# Side-chain replacements in a minibinder against an Aeromonas Arm domain protein

The target is an Arm DNA-binding domain-containing protein from Aeromonas, and the sequence used may cover only part of it. The binder is a helical minibinder of 67 residues.

Target sequence: MPLTDTKLRALYGKPYFGKTELSDRDGLSARVTERGTITWQYRYRWQGKAARLKIGRYPDLKLADARALIPAIRGALERNEHPRVFWDKLHQKHDVTLKQCCEHFREHHLPKLRPRTVMLYKHTMQRYFEPLFIGIPVEQIPFSSWLEWFDKIGKKKRKNEGHLLRRLKSILSFCIRRNRISGSPVSFEFHSLYPLLLMCLSGELCCISKSTLLSLKV

Starting binder: DKPYGVSLRELVRLIREFARTNAHDPQALRIASIQMYGLQTARSARERRRIGRAMARFLRRKIRRAQ

In silico complex, binder last:
């Protein structure tokens, strides 16, 4: 029988002597202690062995929000990625600035590109990205700071707005693949949506092609 | 027409509106980020549609509650 908000409120913080694990749906369950502490778990099987992944605690993570997380975790399992590995990647933190991402991209990726493309990236990085958010790790840049920057370049109606965002995406995606910054949105505190939201917003603001937006899959 | 269980344009609209109305809710941003990462890493159209629909429902809920 699926859980309800009413039941969780009644259980939370109160003496409890019932079943220690209460099932919801799609593998989500709530573990309830005798003191009424409620912990969210995702139940799954890995190579024939039963396992559980702790994903949060009620009421910090409410029922609807706990349920919202399950499809992504299930997706990891369906592509044969261990749910623990997927979850740990989401919480890994890196101490790398945008300038350092540009330096890594220049050093390890630009030599593989055509001369005209190299020139465009070097100019874009030097003029627009390396001076941006100086000294702040990418994962710690507030989401509001990214929105302010994005709005600033959009308001100027720059012809190259789409090119700037595409190049920024390429640099960040490269660094994620090389594990220089986390591909995990959770590692970027308030900016964990940054690479994906920035690309989505640029698609509306700078007429980024449908094929570019569909390449959100990394 | 609906590669994410919703159209690309609808998903982008929801993300933009969510970002404006929920920019100061770190947990909401975290959940949406996890959903987007799952969407980014999905290997099948079915998986993408499932995650995309869950994301759209979540975003609409958070936008409504912020009003």
């Amino acid at each position: 029988m699926p859980l309800t908000d009413t039941k969780l409120r009644a259980l939370y913080g109160k003496p409890y002597f019932g079943k220690t694990e209460l099932s919801d749906r799609d593998g989500l369950s709530a573990r309830v202690t005798e003191r009424g502490t409620i912990t969210w778990q995702y139940r799954y099987r890995w190579q024939g062995k039963a396992a559980r992944l702790k994903i949060g605690r009620y009421p910090d993570l409410k029922l609807a929000d706990a349920r919202a997380l399950i499809p992504a975790i299930r997706g990891a399992l369906e592509r044969n990625e261990h749910p623990r590995v997927f979850w740990d990647k989401l919480h890994q933190k890196h101490d790398v600035t945008l300038k350092q991402c540009c330096e890594h991209f220049r050093e390890h990726h630009l030599p593989k590109l055509r001369p005209r493309t190299v020139m465009l990236y070097k100019h874009t990085m030097q003029r627009y990205f390396e001076p941006l958010f100086i000294g702040i790790p990418v994962e710690q840049i507030p989401f509001s700071s990214w929105l302010e920057w994005f709005d600033k370049i959009g308001k100027k109606k720059r012809k190259n707005e789409g090119h700037l965002l595409r190049r920024l995406k390429s640099i960040l995606s490269f660094c994620i693949r090389r594990n220089r910054i986390s591909g995990s949105p959770v590692s970027f505190e308030f900016h964990s949506l940054y690479p994906l939201l920035l690309m989505c917003l640029s698609g509306e603001l700078c007429c980024i092609s449908k094929s570019t937006l569909l390449s959100l899959k990394v | 027409d609906k590669p994410y269980g919703v159209s690309l344009r609808e998903l982008v609209r929801l993300i933009r509106e969510f970002a404006r109305t929920n920019a100061h809710d770190p947990q909401a941003l975290r959940i949406a980020s996890i959903q987007m990462y799952g969407l980014q890493t999905a290997r099948s159209a079915r998986e993408r549609r499932r995650i995309g629909r869950a994301m759209a429902r979540f975003l609409r809920r958070k936008i409504r509650r912020a009003q």

The site is mostly helical. It includes a target stretch from D60 to R79, where A68, L69, P71 and A72 lie between charged residues, and the nonpolar F86, W87 and L90. All structures and binding effects here come from computation rather than measurement.

## Trial 1

Q to H at position 35 leaves the binder's predicted hold on the target far looser than that of the starting design. Q35, in binder helix 2, hydrogen bonds to the backbone of target A68, whereas the variant cannot be placed reliably. Histidine's shorter, stiffer side chain probably cannot reproduce that bond. Q35 stays.

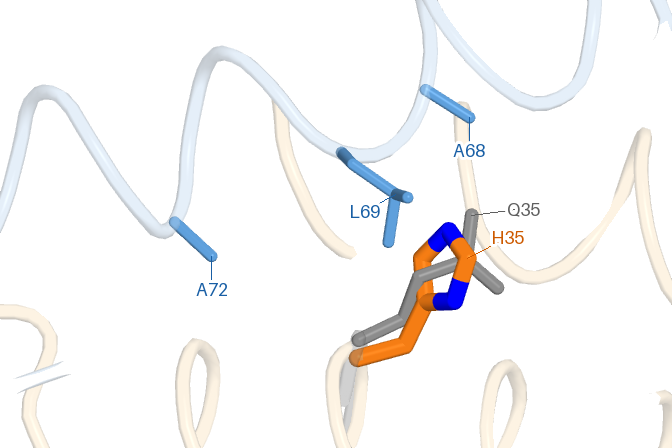
Q to H at position 35 near target A68, L69 and A72, with the old side chain gray, the new one orange and target residues blue. The close-ups each come from a single predicted structure, whose polar contacts are dashed; the description keeps to bonds found in a majority of the models.

## Trial 2

With T to Q at position 41, predicted binding is enhanced. In helix 2, threonine's hydrogen bond to target R79 gives way to glutamine lying against the same arginine. The binder resettles: its R30 gains a hydrogen bond to target H91, and its S33 leaves target P185. The benefit may come from this new seating as much as from the longer side chain. Q41 is carried forward.

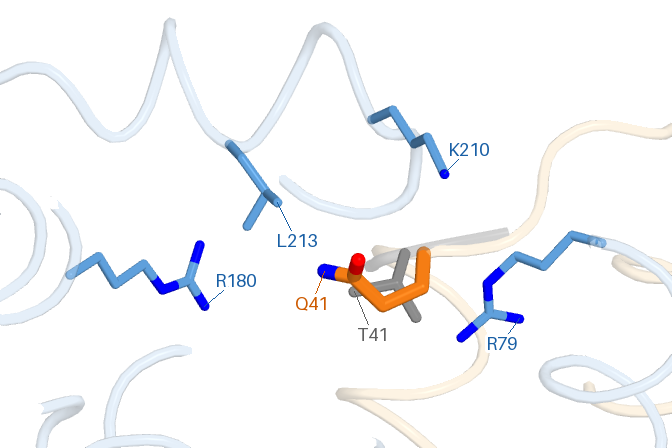
T to Q at position 41, with target R79, R180, K210 and L213.

## Trial 3

The variant with Y to H at position 4 should bind about as avidly as the best design so far. Neither ring makes lasting contact from this loop, which likely explains the tolerance, although the binder moves and its Y37 reaches target F188. Y4 stays.

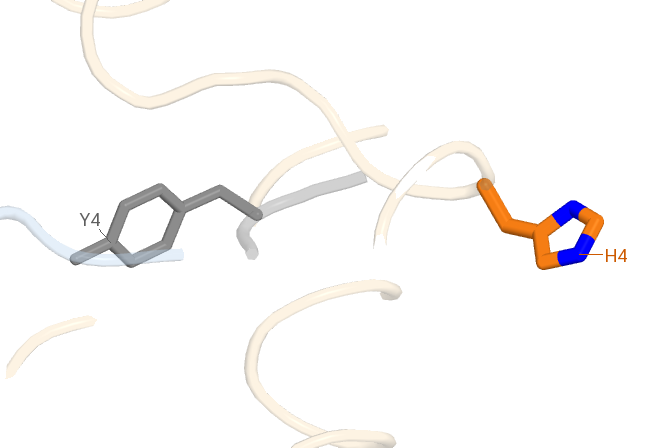
Y to H at position 4, with the old binder laid onto the new pose and no target residue close enough to draw.

## Trial 4

V to R at position 12, H to D at 24 and L to Q at 29 leave the modelled hold tighter. Position 12, in helix 1, moves from target L205 to L213. Loop position 24 gives up target S144, and position 29, in helix 2, gives up target F143 and L193. Meanwhile, binder R30 gains a hydrogen bond to the backbone of target L90. These contacts do not clearly explain the gain, and no single replacement can be credited. All three are carried forward.

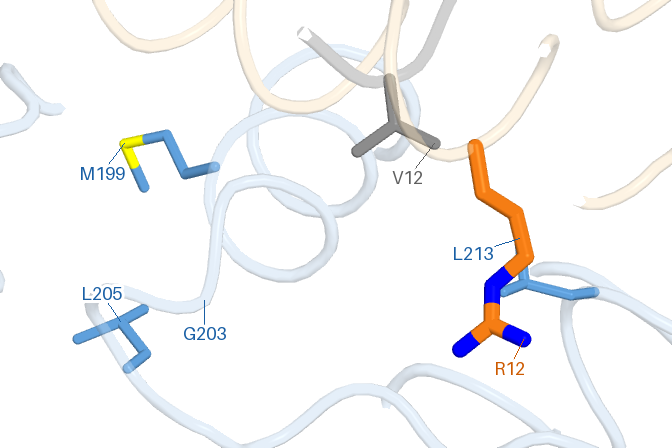
V to R at position 12, with target M199, G203, L205 and L213.

## Trial 5

With Y to K at position 37, L to I at 39 and K to E at 62, predicted binding is greatly diminished. No dependable complex emerges. Binder Y37 had rested on target F86 and L90, binder K62 had formed a salt bridge with target D65, and binder L39 had no persistent partner. A charge on a nonpolar patch and an acid facing an acid are both plausible causes. None of the replacements is kept.

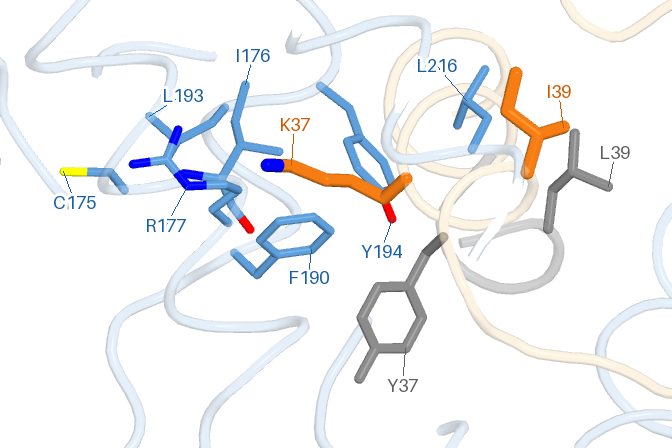
Y to K at position 37 and L to I at 39, laid onto the earlier design's pose, with target residues including F190, L193, Y194 and L216.

## Trial 6

The variant with A to V at position 54 and K to Q at 62 should bind less avidly than the best design so far. In helix 3, valine adds target A68 to alanine's contact with P71, while glutamine only grazes target D65, without the salt bridge. Binder R30 and R61 also lose their hydrogen bonds to the target backbone. Either the lost charge or the added bulk could be responsible, and both replacements are dropped.

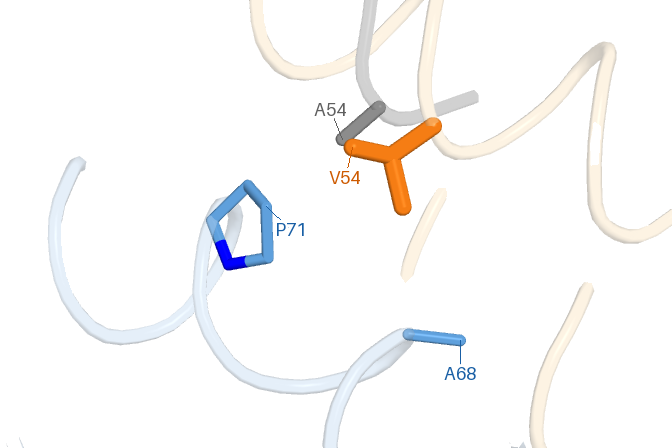
A to V at position 54, with target A68 and P71.

## Trial 7

F to H at position 18, A to F at 19 and S to D at 33 leave the predicted hold looser. Position 18 stays clear of the target. Position 19 trades a faint touch on target L198 and M199 for contact with F143 and P195, and the previously unengaged position 33 meets target S192. Helix 1 gains further contacts, but binder R61 loses its hydrogen bond to the backbone of target A64. More contact need not mean a better fit, and the set is discarded.

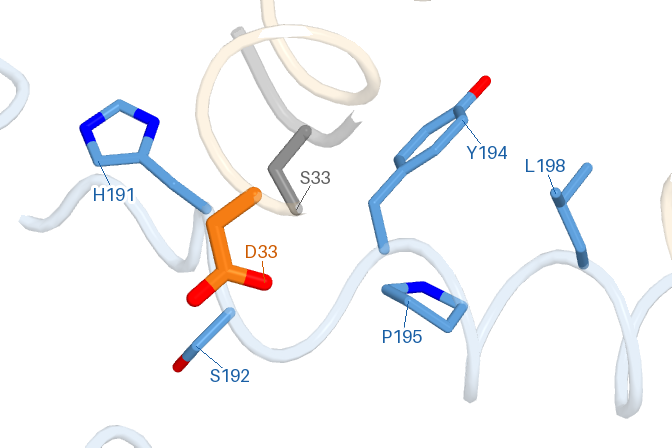
S to D at position 33, with target H191, S192, Y194, P195 and L198.

## Trial 8

With G to A at position 38, predicted binding is essentially preserved. Glycine, in helix 2, only skims target A72 and R79, while the added methyl group sits against A72. However, binder I51 loses A72 and binder R30 loses its bond to the backbone of target L90, so gains and losses may cancel. G38 stays.

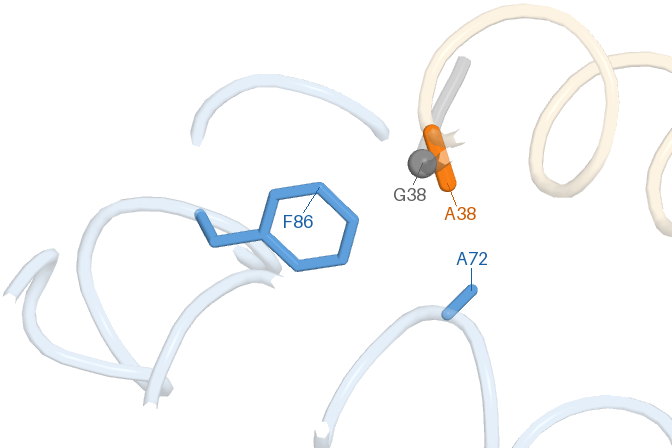
G to A at position 38, with target A72 and F86.

## Trial 9

The variant with R to Q at position 46 and I to M at 51 should bind much as the best design so far does. In helix 3, glutamine forfeits the salt bridge to target E78, while methionine covers target P71 and A72 as isoleucine did. Binder R30 again loses its backbone bond, and binder E47 leaves target G75. The bridge from position 46 appears dispensable here. Neither replacement is adopted.

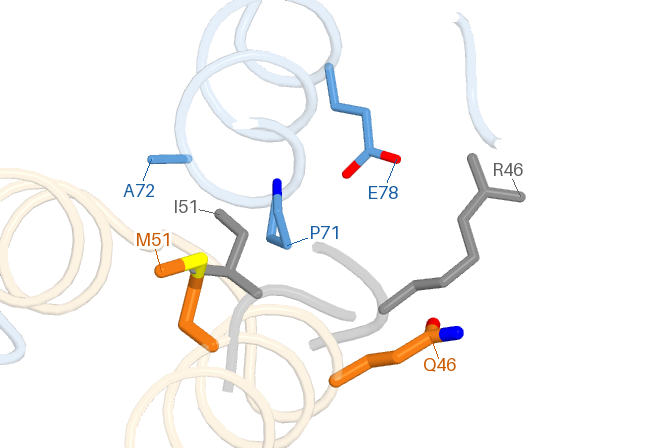
I to M at position 51 and R to Q at 46, with target P71, A72 and E78.

## Trial 10

Q to R at position 27 and G to A at 38 leave the computed hold about as it was. Position 27, in helix 2, exchanges a hydrogen bond to the backbone of target D60 for a salt bridge with its side chain, and alanine again meets target A72. Since alanine alone changes little, the two polar links seem to be of similar worth. The best design so far stands.

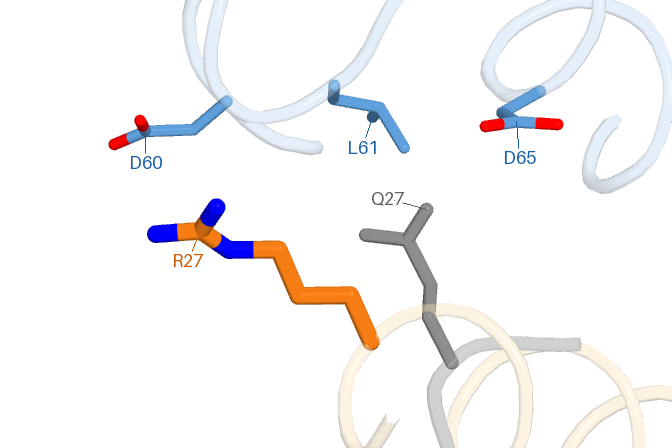
Q to R at position 27, with target D60, L61 and D65.

## Trial 11

With R to Y at position 46, predicted binding is diminished. The salt bridge to target E78 disappears and tyrosine merely brushes target R74, although binder M36 gains target M199. Trial 9 loses the same bridge without evident cost, so the bulky ring may be the trouble in these charged surroundings. R46 stays.

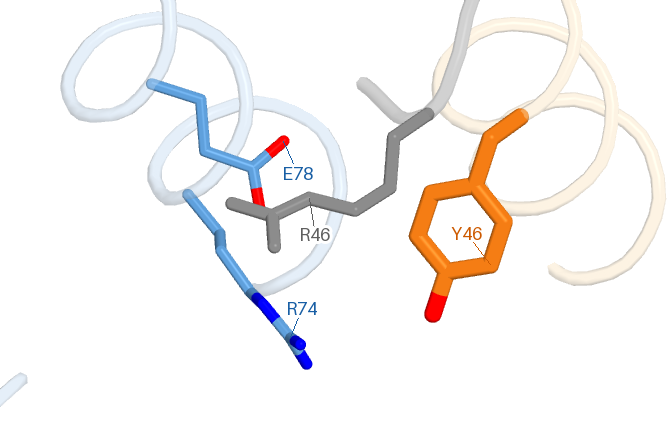
R to Y at position 46, with target R74 and E78.

## Trial 12

The variant with G to S at position 38, Q to H at 40 and I to G at 51 should bind far less avidly than the best design so far. Its placement is too uncertain to read contacts from. Previously, binder G38 lay close to target A72 and R79, Q40 rested on target L216, and I51 covered target P71 and A72. Glycine at 51 removes that nonpolar cover and may weaken helix 3, though the other replacements could contribute. All are dropped.

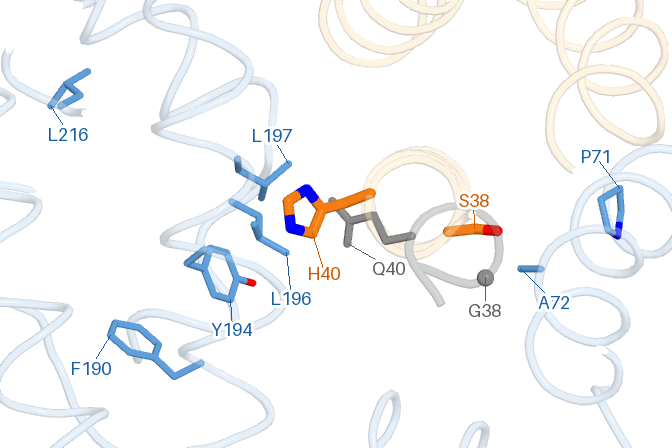
Q to H at position 40 and G to S at 38, with target residues including P71, A72, L196 and L216.

## Trial 13

R to W at position 12, I to L at 31 and E to S at 47 leave the predicted hold roughly unchanged. Tryptophan leaves target L213 and only grazes C200, E204 and L216. Leucine keeps target D65 and L69 and adds L61. Serine gives up a salt bridge with target R79 but also escapes the like charge of target E78, perhaps an even trade. Binder Q35 still touches target A68, without its hydrogen bond. Nothing is carried forward.

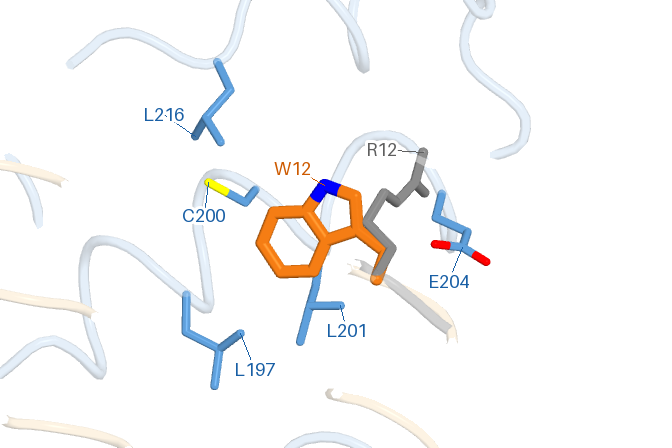
R to W at position 12, with the old binder laid onto the new pose, near target L197, C200, L201, E204 and L216.

## Trial 14

With E to A at position 17 and D to G at 24, predicted binding is enhanced. The binder shifts, but neither position holds the target before or after, so their contacts offer no explanation. Alanine may favor helix 1, glycine may ease the loop, or shedding negative charge may help. Both replacements are carried forward.

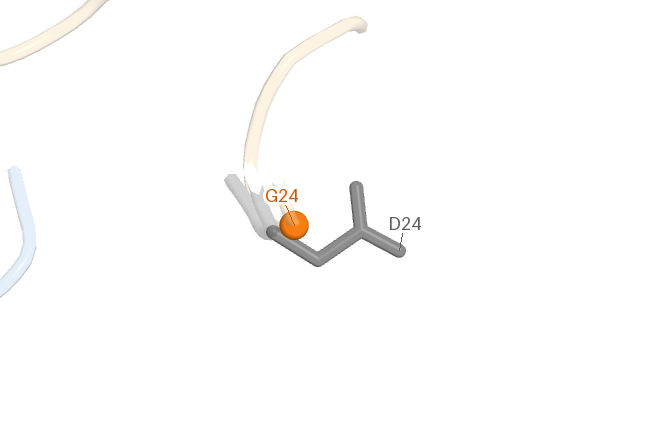
D to G at position 24, with the old binder laid onto the new pose and no target residue close enough to draw.

## Trial 15

The variant with D to E at position 1, R to K at 16 and I to L at 31 should bind less avidly than the best design so far. Position 1 remains unengaged. Binder R16 lies on target L147, forms a salt bridge with D151 and hydrogen bonds to the backbone of L201, whereas lysine rests on target S202 and E204. Leucine again adds target L61, while binder Q35 loses its bond to target A68 and binder I34 loses target F86. Because leucine is tolerated in trial 13, the lost arginine network is the likelier cause. The set is discarded.

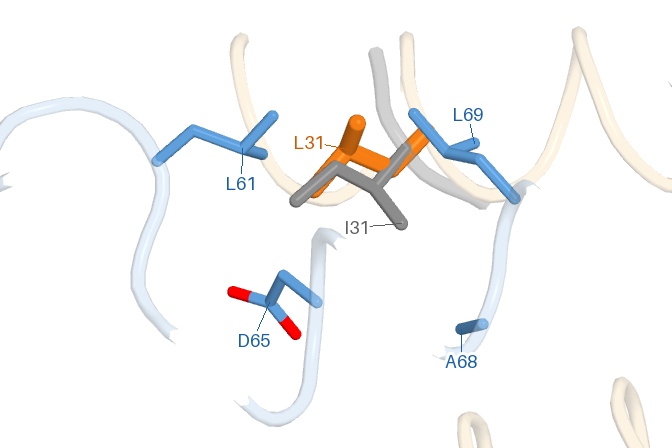
I to L at position 31, with target L61, D65, A68 and L69.

## Trial 16

R to I at position 12 and Q to M at 40 leave the modelled hold looser. Binder R12 now lies along target C200, G203 and C206, and isoleucine loses these contacts. Binder Q40 hydrogen bonds to the backbone of target S192 and L196, which methionine's side chain cannot mimic; its main chain bonds to target K217 instead. Binder I34 also leaves target F86. Either replacement could account for the decline, and neither is kept.

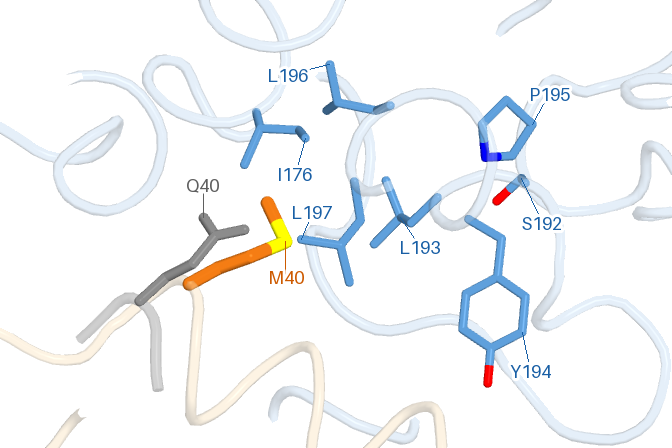
Q to M at position 40, with target residues including S192, L193, L196 and L197.

## The final design

The best overall is the design from trial 14, with a confidently modelled interface and far stronger predicted binding than the start. It carries V to R at position 12, E to A at 17, H to G at 24, L to Q at 29 and T to Q at 41.

Final binder: DKPYGVSLRELRRLIRAFARTNAGDPQAQRIASIQMYGLQQARSARERRRIGRAMARFLRRKIRRAQ

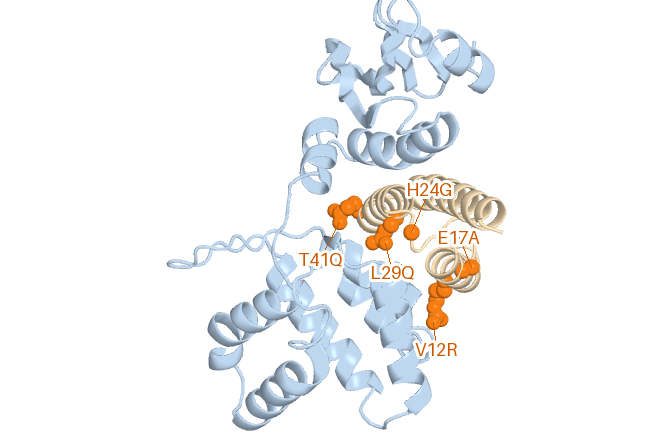
The whole final complex, with the target pale blue, the binder pale orange and side chains that differ from the start as orange spheres.

## What this target wants from a binder

The predictions favor a nonpolar center, with binder I31, I34 and Y37 against target L69, F86, W87 and L90, and binder I51, A54 and F58 over target A68, P71 and A72. Binder F18, A19 and A32 cover target F143, while M36 and L39 meet target L196. Many of these positions are supported only by their modelled contacts.

Around that center, the predictions favor glutamine at binder positions 35 and 40 to reach the target backbone, and at 41 against target R79. Binder Q29 also bonds to the backbone of target I141 and F143 in the final model. Positive charges suit binder position 16, near target D151, and positions 61 and 62, near target D65.

The clearest replacements to avoid are histidine at binder position 35 and tyrosine at 46, each tested alone. Lysine at 37 or 16, glycine at 51, and loss of Q40 or K62 are disfavored only as parts of combinations. Added contacts alone do not ensure stronger predicted binding, and positions away from the interface can still matter.